Mutating a minibinder against the bacterial UPF0102 protein CSB33_01035

Target sequence: MTALSRDFGRRCEERAAAWLAEQGYEILERNYVTPLGEIDLIARDRDVTVFIEVKARRDTRFGHPKQAVNRRKQEKLRRAGLFYLKSVQKTGCRMRFDVVAMIVPETGAPQMELIRNAF

Starting binder, 66 residues: MAQQLNAENVKKGDEYYADVKDEDGEISEELIRVDDVYKIPGQRIAMVYIPSESPNERAGLVYFLN

Computed backbone of the complex, before any changes:
């Protein structure tokens, strides 16, 4: 079994979005594509625009989703997020990068962790 | 009162006074320090932070440059 299916990734992102909404986030965009990369979720947390990476695994055999995003991915996400802020003309906007780490077992509910301000 | 960042010379570590809006909508003039400068299509952008603010504040600020 592989985790390459776009259906799995999309369902995990949908679950993360629903869960973040329960946390009080307002979901603004899903799978936002920019010339500089794709952003899994964009949300608003009060007055902060939040760019969110969803890291999901089917089980723990492949290790836990890392809390930190590697430096190259961080840079891509930062540039994509800044592109978004320009496109919606948010001068002087507060922004943040969060990670949702998710383990999806064969049976039972996903285990979710929100890492606020991950980088 | 608010200062625009100097687009030609902005680099990591530069400091400016700028108007910053808090969660309650109140505006204050704060010293900000440039974390990095990015170029995206059609725009240069400074990502900045308030140096005397709590290190756990967890949100950056964005200024669009010329």

The site on the target comprised a helical face (E75, R78, R79, L82, F83, L85, K86), a strand running from G92 to F97, and nearby residues including L36, R46, D47, V48 and N117. All structures and outcomes here were computed, and none was checked by experiment. Each candidate was built on the best design so far, called the reference, and compared with it. Mutated positions belong to the binder, and the residues they contact belong to the target.

The first candidate was E23->L + E57->Q, both in loops. E23 formed a salt bridge with R46 but sat near the like-charged D47, while E57 grazed N117. Introducing the pair raised the predicted affinity, and it became the reference. L23 rested against R46 and made a backbone hydrogen bond with D47; Q57 had no lasting contact. Binder E53 also gained a salt bridge with R94. Relieving the repulsion with D47 may have helped, though neither mutation was tried alone.

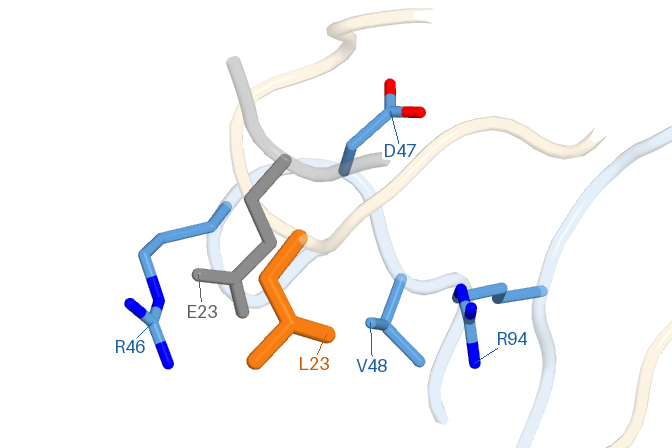
E23->L beside target R46, D47, V48 and R94, with the old side chain gray, the new one orange and the target's residues blue. Here and below, any dashes link polar atoms that lie close in one sampled model; the text follows the consensus of the predictions, so the two can differ.

P41->G + G42->D altered a loop where P41 touched L36 and hydrogen-bonded through its backbone to K86, which G42 brushed. This binder was predicted to bind more strongly and became the reference. G41 only skimmed K86 and D42 found no partner, so their contacts did not explain the gain. A more flexible loop perhaps let binder I40 settle, since it now reached R79.

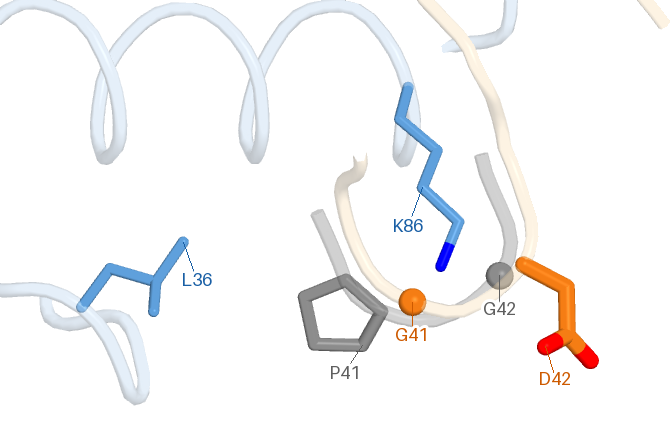
P41->G and G42->D near target L36 and K86.

E53->L + V62->S changed the loop residue paired with R94 and a strand valine nestled against L82, L85 and M95. The variant gave a large predicted loss of affinity. L53 made no stable contact. S62 kept the backbone hydrogen bonds to G92 and C93 but lost the packing. A small polar side chain probably suited this hydrophobic patch poorly, although the missing salt bridge could also have mattered.

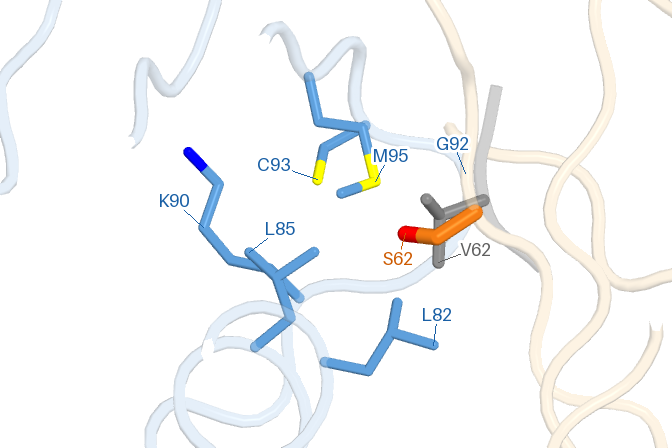
V62->S with target L82, L85, G92, C93 and M95.

In L23->R + G41->W, the old leucine lay against R46 and bonded to the D47 backbone, and the glycine hardly met K86. The modelled effect was to reduce binding. R23 touched D47 without the backbone bond and sat near the positive R46, while W41 leaned on P35 and F83. Charge repulsion or a bulkier loop could have been responsible.

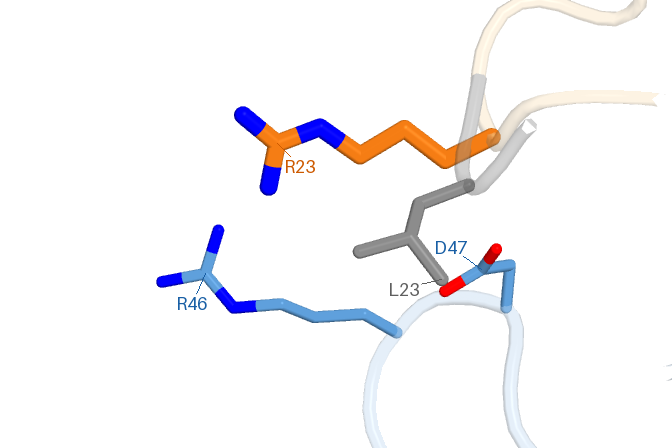
L23->R near target R46 and D47, with the old binder laid onto the new pose.

D24->G + I50->M involved loop residues in marginal contact with R46 and R94, respectively. After these mutations, the predicted affinity was much lower. Neither new residue engaged the target, and binder K21, L23 and E53 lost polar links to R94 or D47. The effect was probably indirect, perhaps through altered loop shapes.

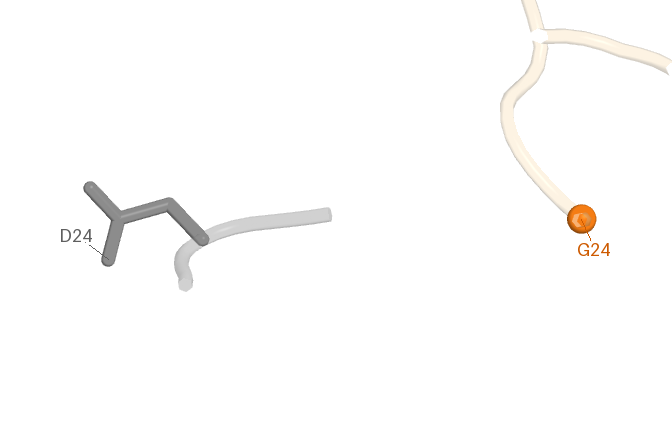
D24->G, with the old binder laid onto the new pose and no target residue close enough to draw.

Next came D22->T + Q57->T. Strand residue D22 had skimmed D47 and R94, and Q57 had skimmed N117. The prediction: about the same binding, so the reference stayed. Both threonines remained peripheral. Binder K21 gained a salt bridge with D47 while L23 lost its backbone bond there, changes that may have offset each other.

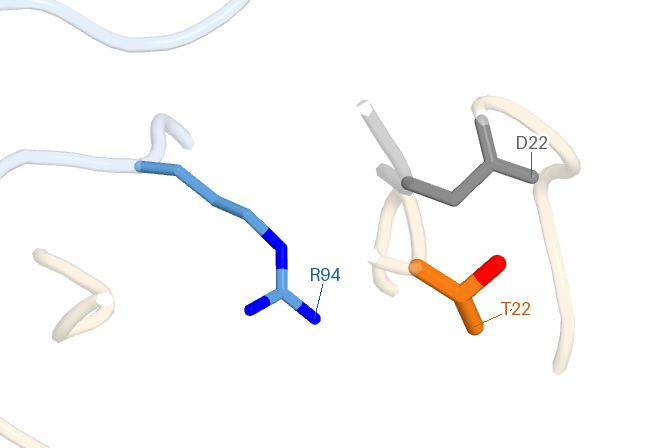
D22->T near target R94.

A59->G + F64->E replaced a loop alanine touching V48 and R94, and a strand phenylalanine lying against K86, Q89, K90 and T91. Introducing them lowered the predicted affinity. G59 made only glancing contacts, and E64 traded the ring's broad packing for a salt bridge with K86. The charge pair apparently did not repay the surface lost at the two positions.

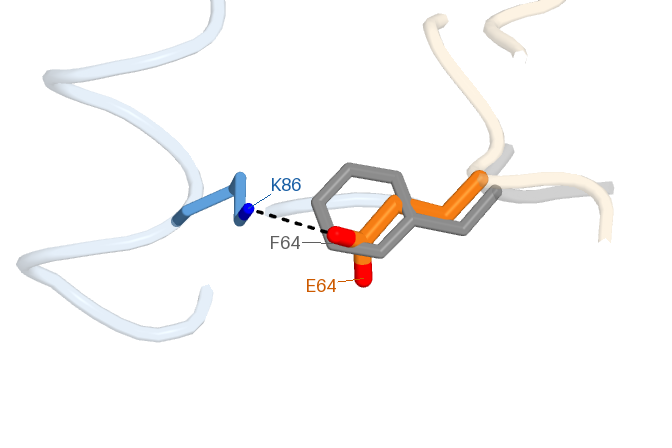
F64->E beside target K86, with the old binder laid onto the new pose.

I40->M + E53->G changed the strand isoleucine wedged among L36, R79, L82, F83 and K86, along with the glutamate paired with R94. This binder was predicted to bind far more weakly than the reference. M40 retained R79, L82 and F83 but let go of L36 and K86, and G53 contacted nothing. Both replacements of E53 had now accompanied large losses, suggesting that its salt bridge mattered, though each came with a change to hydrophobic packing.

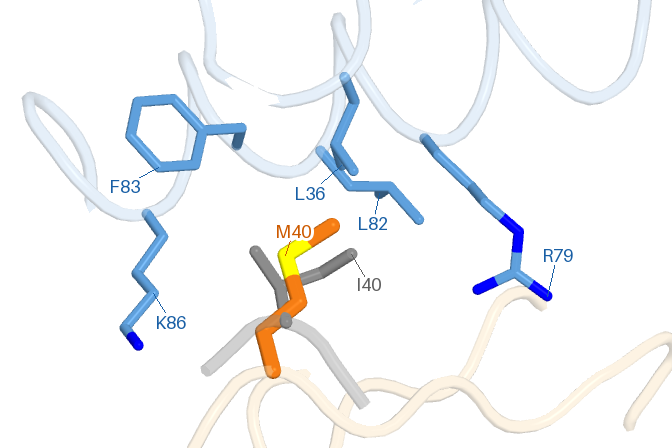
I40->M among target L36, R79, L82, F83 and K86.

G25->H + I40->L varied the same isoleucine, together with a strand glycine that grazed D47. The predicted result was a large affinity loss. H25 had no partner, L40 held only L36, and binder E53 lost its salt bridge. Leucine and methionine were both hydrophobic, yet each covered less of the patch, so isoleucine's branching near the backbone seemed to fit better. The accompanying mutations left that uncertain.

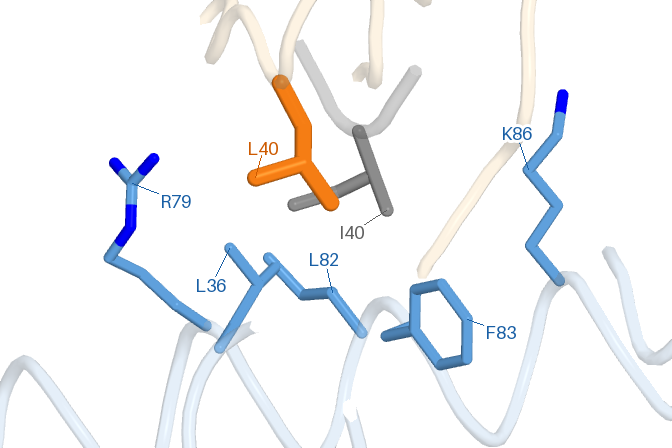
I40->L among target L36, R79, L82, F83 and K86.

In G60->Y + F64->K, strand residue G60 had offered only a backbone hydrogen bond to M95, while F64 covered K86 and Q89 to T91. The pair left predicted binding about as it was, and was not kept. Y60 preserved the backbone bond, lay against M95 and F97, and hydrogen-bonded to R78. K64 lost hold of the target, and the binder shifted position. A gain at 60 may have cancelled a loss at 64.

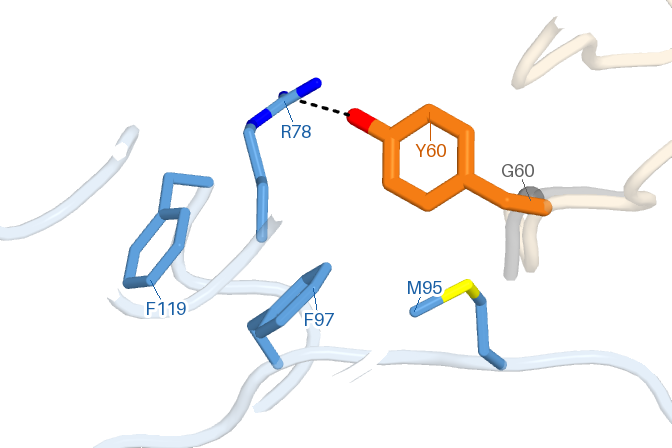
G60->Y with target R78, M95, F97 and F119.

A59->D + G60->Y combined that tyrosine with a change to the alanine beside V48 and R94. Afterwards the predicted affinity was higher, and this became the reference. D59 formed a salt bridge with R94 and a hydrogen bond with N117. Y60 bonded to R78 and touched M95, F97 and F119, while binder D35 also paired with R78. The acid plausibly complemented the arginine and the ring filled space that glycine left empty, but their shares could not be separated.

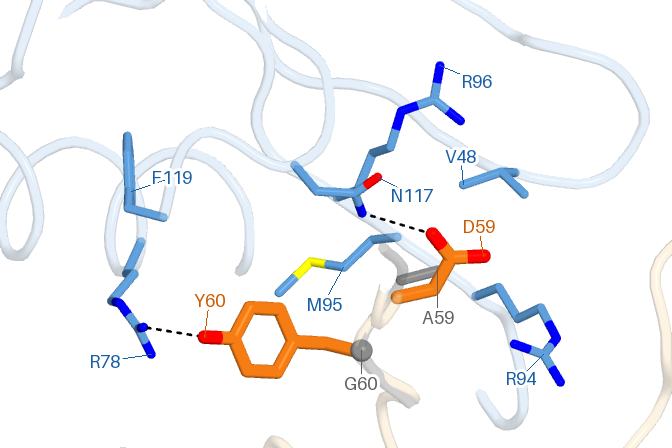
A59->D and G60->Y with target V48, R78, R94, M95, N117 and F119.

L23->R + Q57->E followed, at a point when L23 touched only R46 and Q57 grazed N117. The prediction: a better binder, which became the reference. R23 stretched along R46, V48 and R94 and restored the backbone bond with D47, despite the neighbouring positive charges. E57, the starting residue again, stayed peripheral. Arginine had fared worse alongside W41, so its value seemed to depend on context; the acidic binder residue D59 may now have eased its approach to R94.

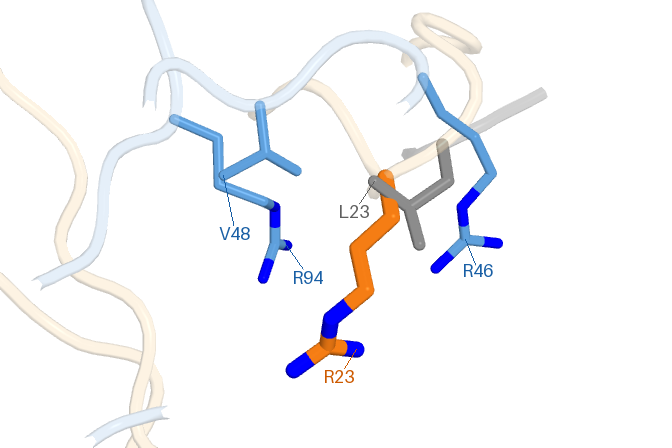
L23->R beside target R46, V48 and R94.

D24->E + L61->V changed an aspartate now salt-bridged to R46 and a strand leucine resting on R94. Introducing them kept the predicted affinity about level, and the reference stayed. E24 preserved the bridge and added packing against R46, while V61 only brushed the target strand. Either acid appeared able to serve at 24.

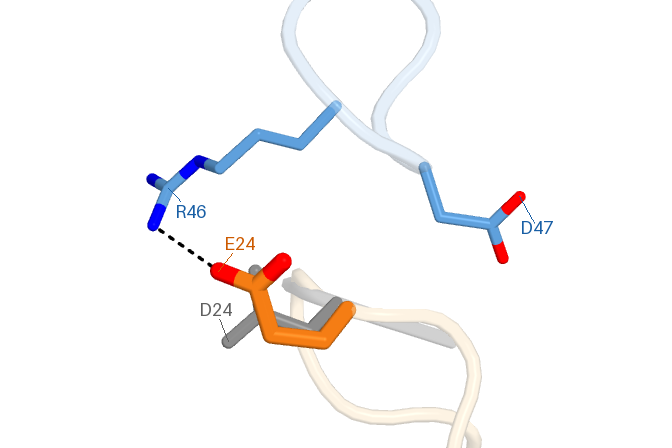
D24->E near target R46 and D47.

R23->N + D35->E replaced the arginine spanning R46, V48 and R94, and the strand aspartate paired with R78. This binder was expected to bind more weakly. E35 kept its salt bridge, but N23 scarcely reached R46 and D47, and binder K21 lost a salt bridge with D47. The shorter side chain at 23 was the likelier cause.

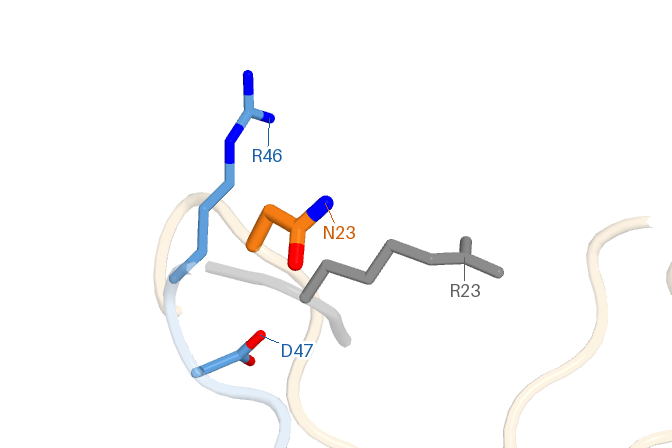
R23->N near target R46 and D47, with the old binder laid onto the new pose.

K21->M + R23->F changed that arginine and the strand lysine, which paired with D47 and made a backbone hydrogen bond to R94. The variant showed a predicted affinity loss. Both new residues made only faint contact, and binder D24 lost its bridge to R46. Hydrophobic bulk alone seemed insufficient at this charged edge.

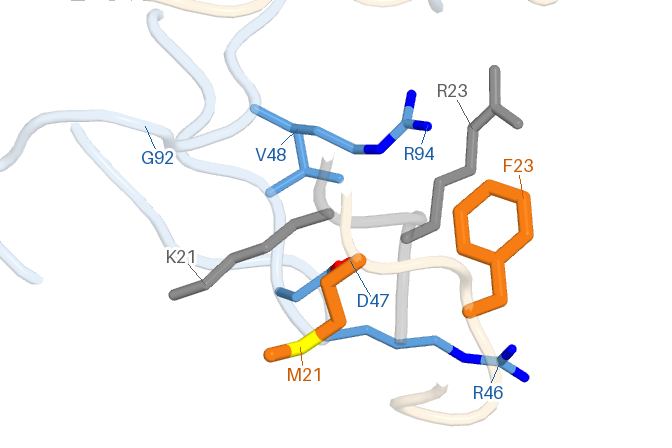
K21->M and R23->F with target R46, D47, V48 and R94.

K21->Q + G25->N again replaced the lysine linked to D47 and R94, plus the glycine skimming D47. The computed effect was to reduce binding. Neither amide found a lasting partner, and binder R23 lost V48 and its backbone bond with D47. As with methionine, removing the charge at 21 may have loosened the whole segment.

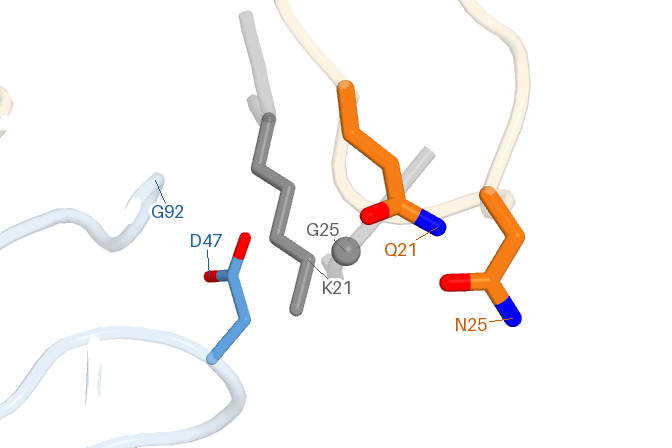
K21->Q and G25->N near target D47 and G92.

In I50->L + Y60->F, the isoleucine had just reached R94, while the tyrosine lay on M95 and F97 and bonded to R78. After the mutations, predicted affinity was about the same, and the reference stayed. L50 remained marginal. F60 kept the packing and backbone bond without bonding to R78, suggesting that the ring mattered more than its hydroxyl.

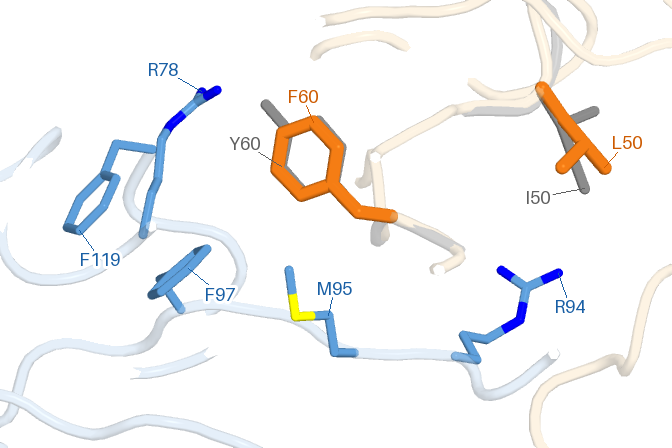
Y60->F and I50->L with target R78, R94, M95 and F97.

K39->P + Y63->K altered strand residues, with K39 grazing R79 and Y63 resting on G92. The prediction: a worse binder. P39 still grazed R79, K63 lost contact, and binder K21 and R23 lost their links to D47. Proline, lacking a backbone NH, may have disturbed its strand, or the ring over G92 may have been missed.

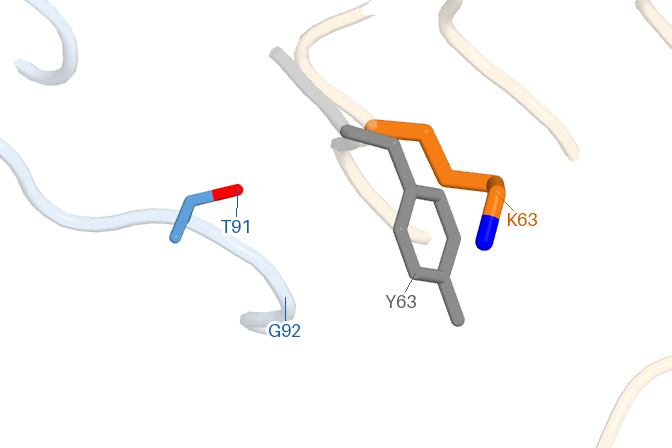
Y63->K near target T91 and G92.

M47->E + F64->E replaced a strand methionine lying against R78, L82 and M95, and the phenylalanine covering K86 and Q89 to T91. Introducing these acids lowered the predicted affinity. Binder E47 paired with R78 and still touched M95, but left L82, and binder D35 lost its own bridge to R78. E64 touched only T91. The likely result was one salt bridge exchanged for another, with less packing.

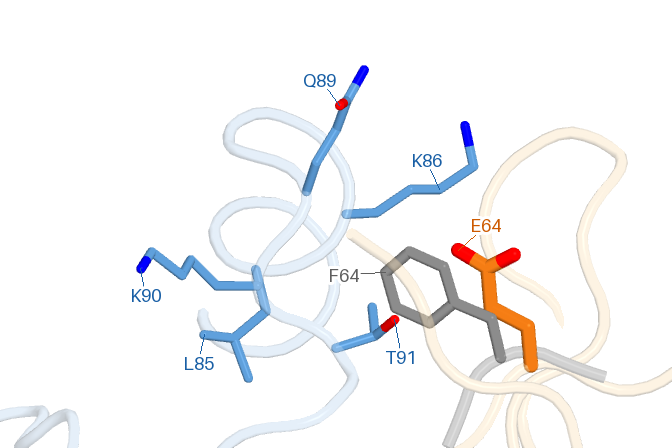
F64->E with target L85, K86, Q89, K90 and T91.

The best design overall was the reference reached with L23->R + Q57->E. Relative to the start it carried E23->R + P41->G + G42->D + A59->D + G60->Y. Its predicted binding was far better, and its interface was modelled with confidence.

Final binder: MAQQLNAENVKKGDEYYADVKDRDGEISEELIRVDDVYKIGDQRIAMVYIPSESPNERDYLVYFLN

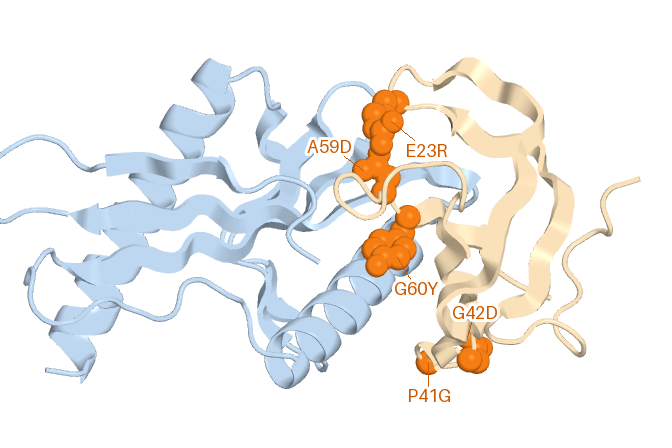
The whole final complex, with the target pale blue, the binder pale orange and the side chains that differ from the start as orange spheres.

The predictions favored a binder whose strand paired with the target's G92, C93 and M95 through the backbone at positions 60 and 62. Around that pairing they favored hydrophobic side chains: tyrosine or phenylalanine at 60 over M95 and F97, valine at 62 against L82, L85 and M95, methionine at 47, isoleucine at 40 against L36, L82 and F83, and phenylalanine at 64. At the rim, they favored acids facing the target's arginines, with 53 and 59 at R94, 24 at R46 and 35 at R78. Lysine at 21 complemented D47, and arginine at 23 suited the design that already carried D59 and Y60.

The changes to avoid, judging from these paired mutations, were polar or charged replacements at 47, 62 and 64, leucine or methionine at 40, and loss of the charge at 21, 24 or 53. A new salt bridge bought at the cost of packing did not improve predicted binding.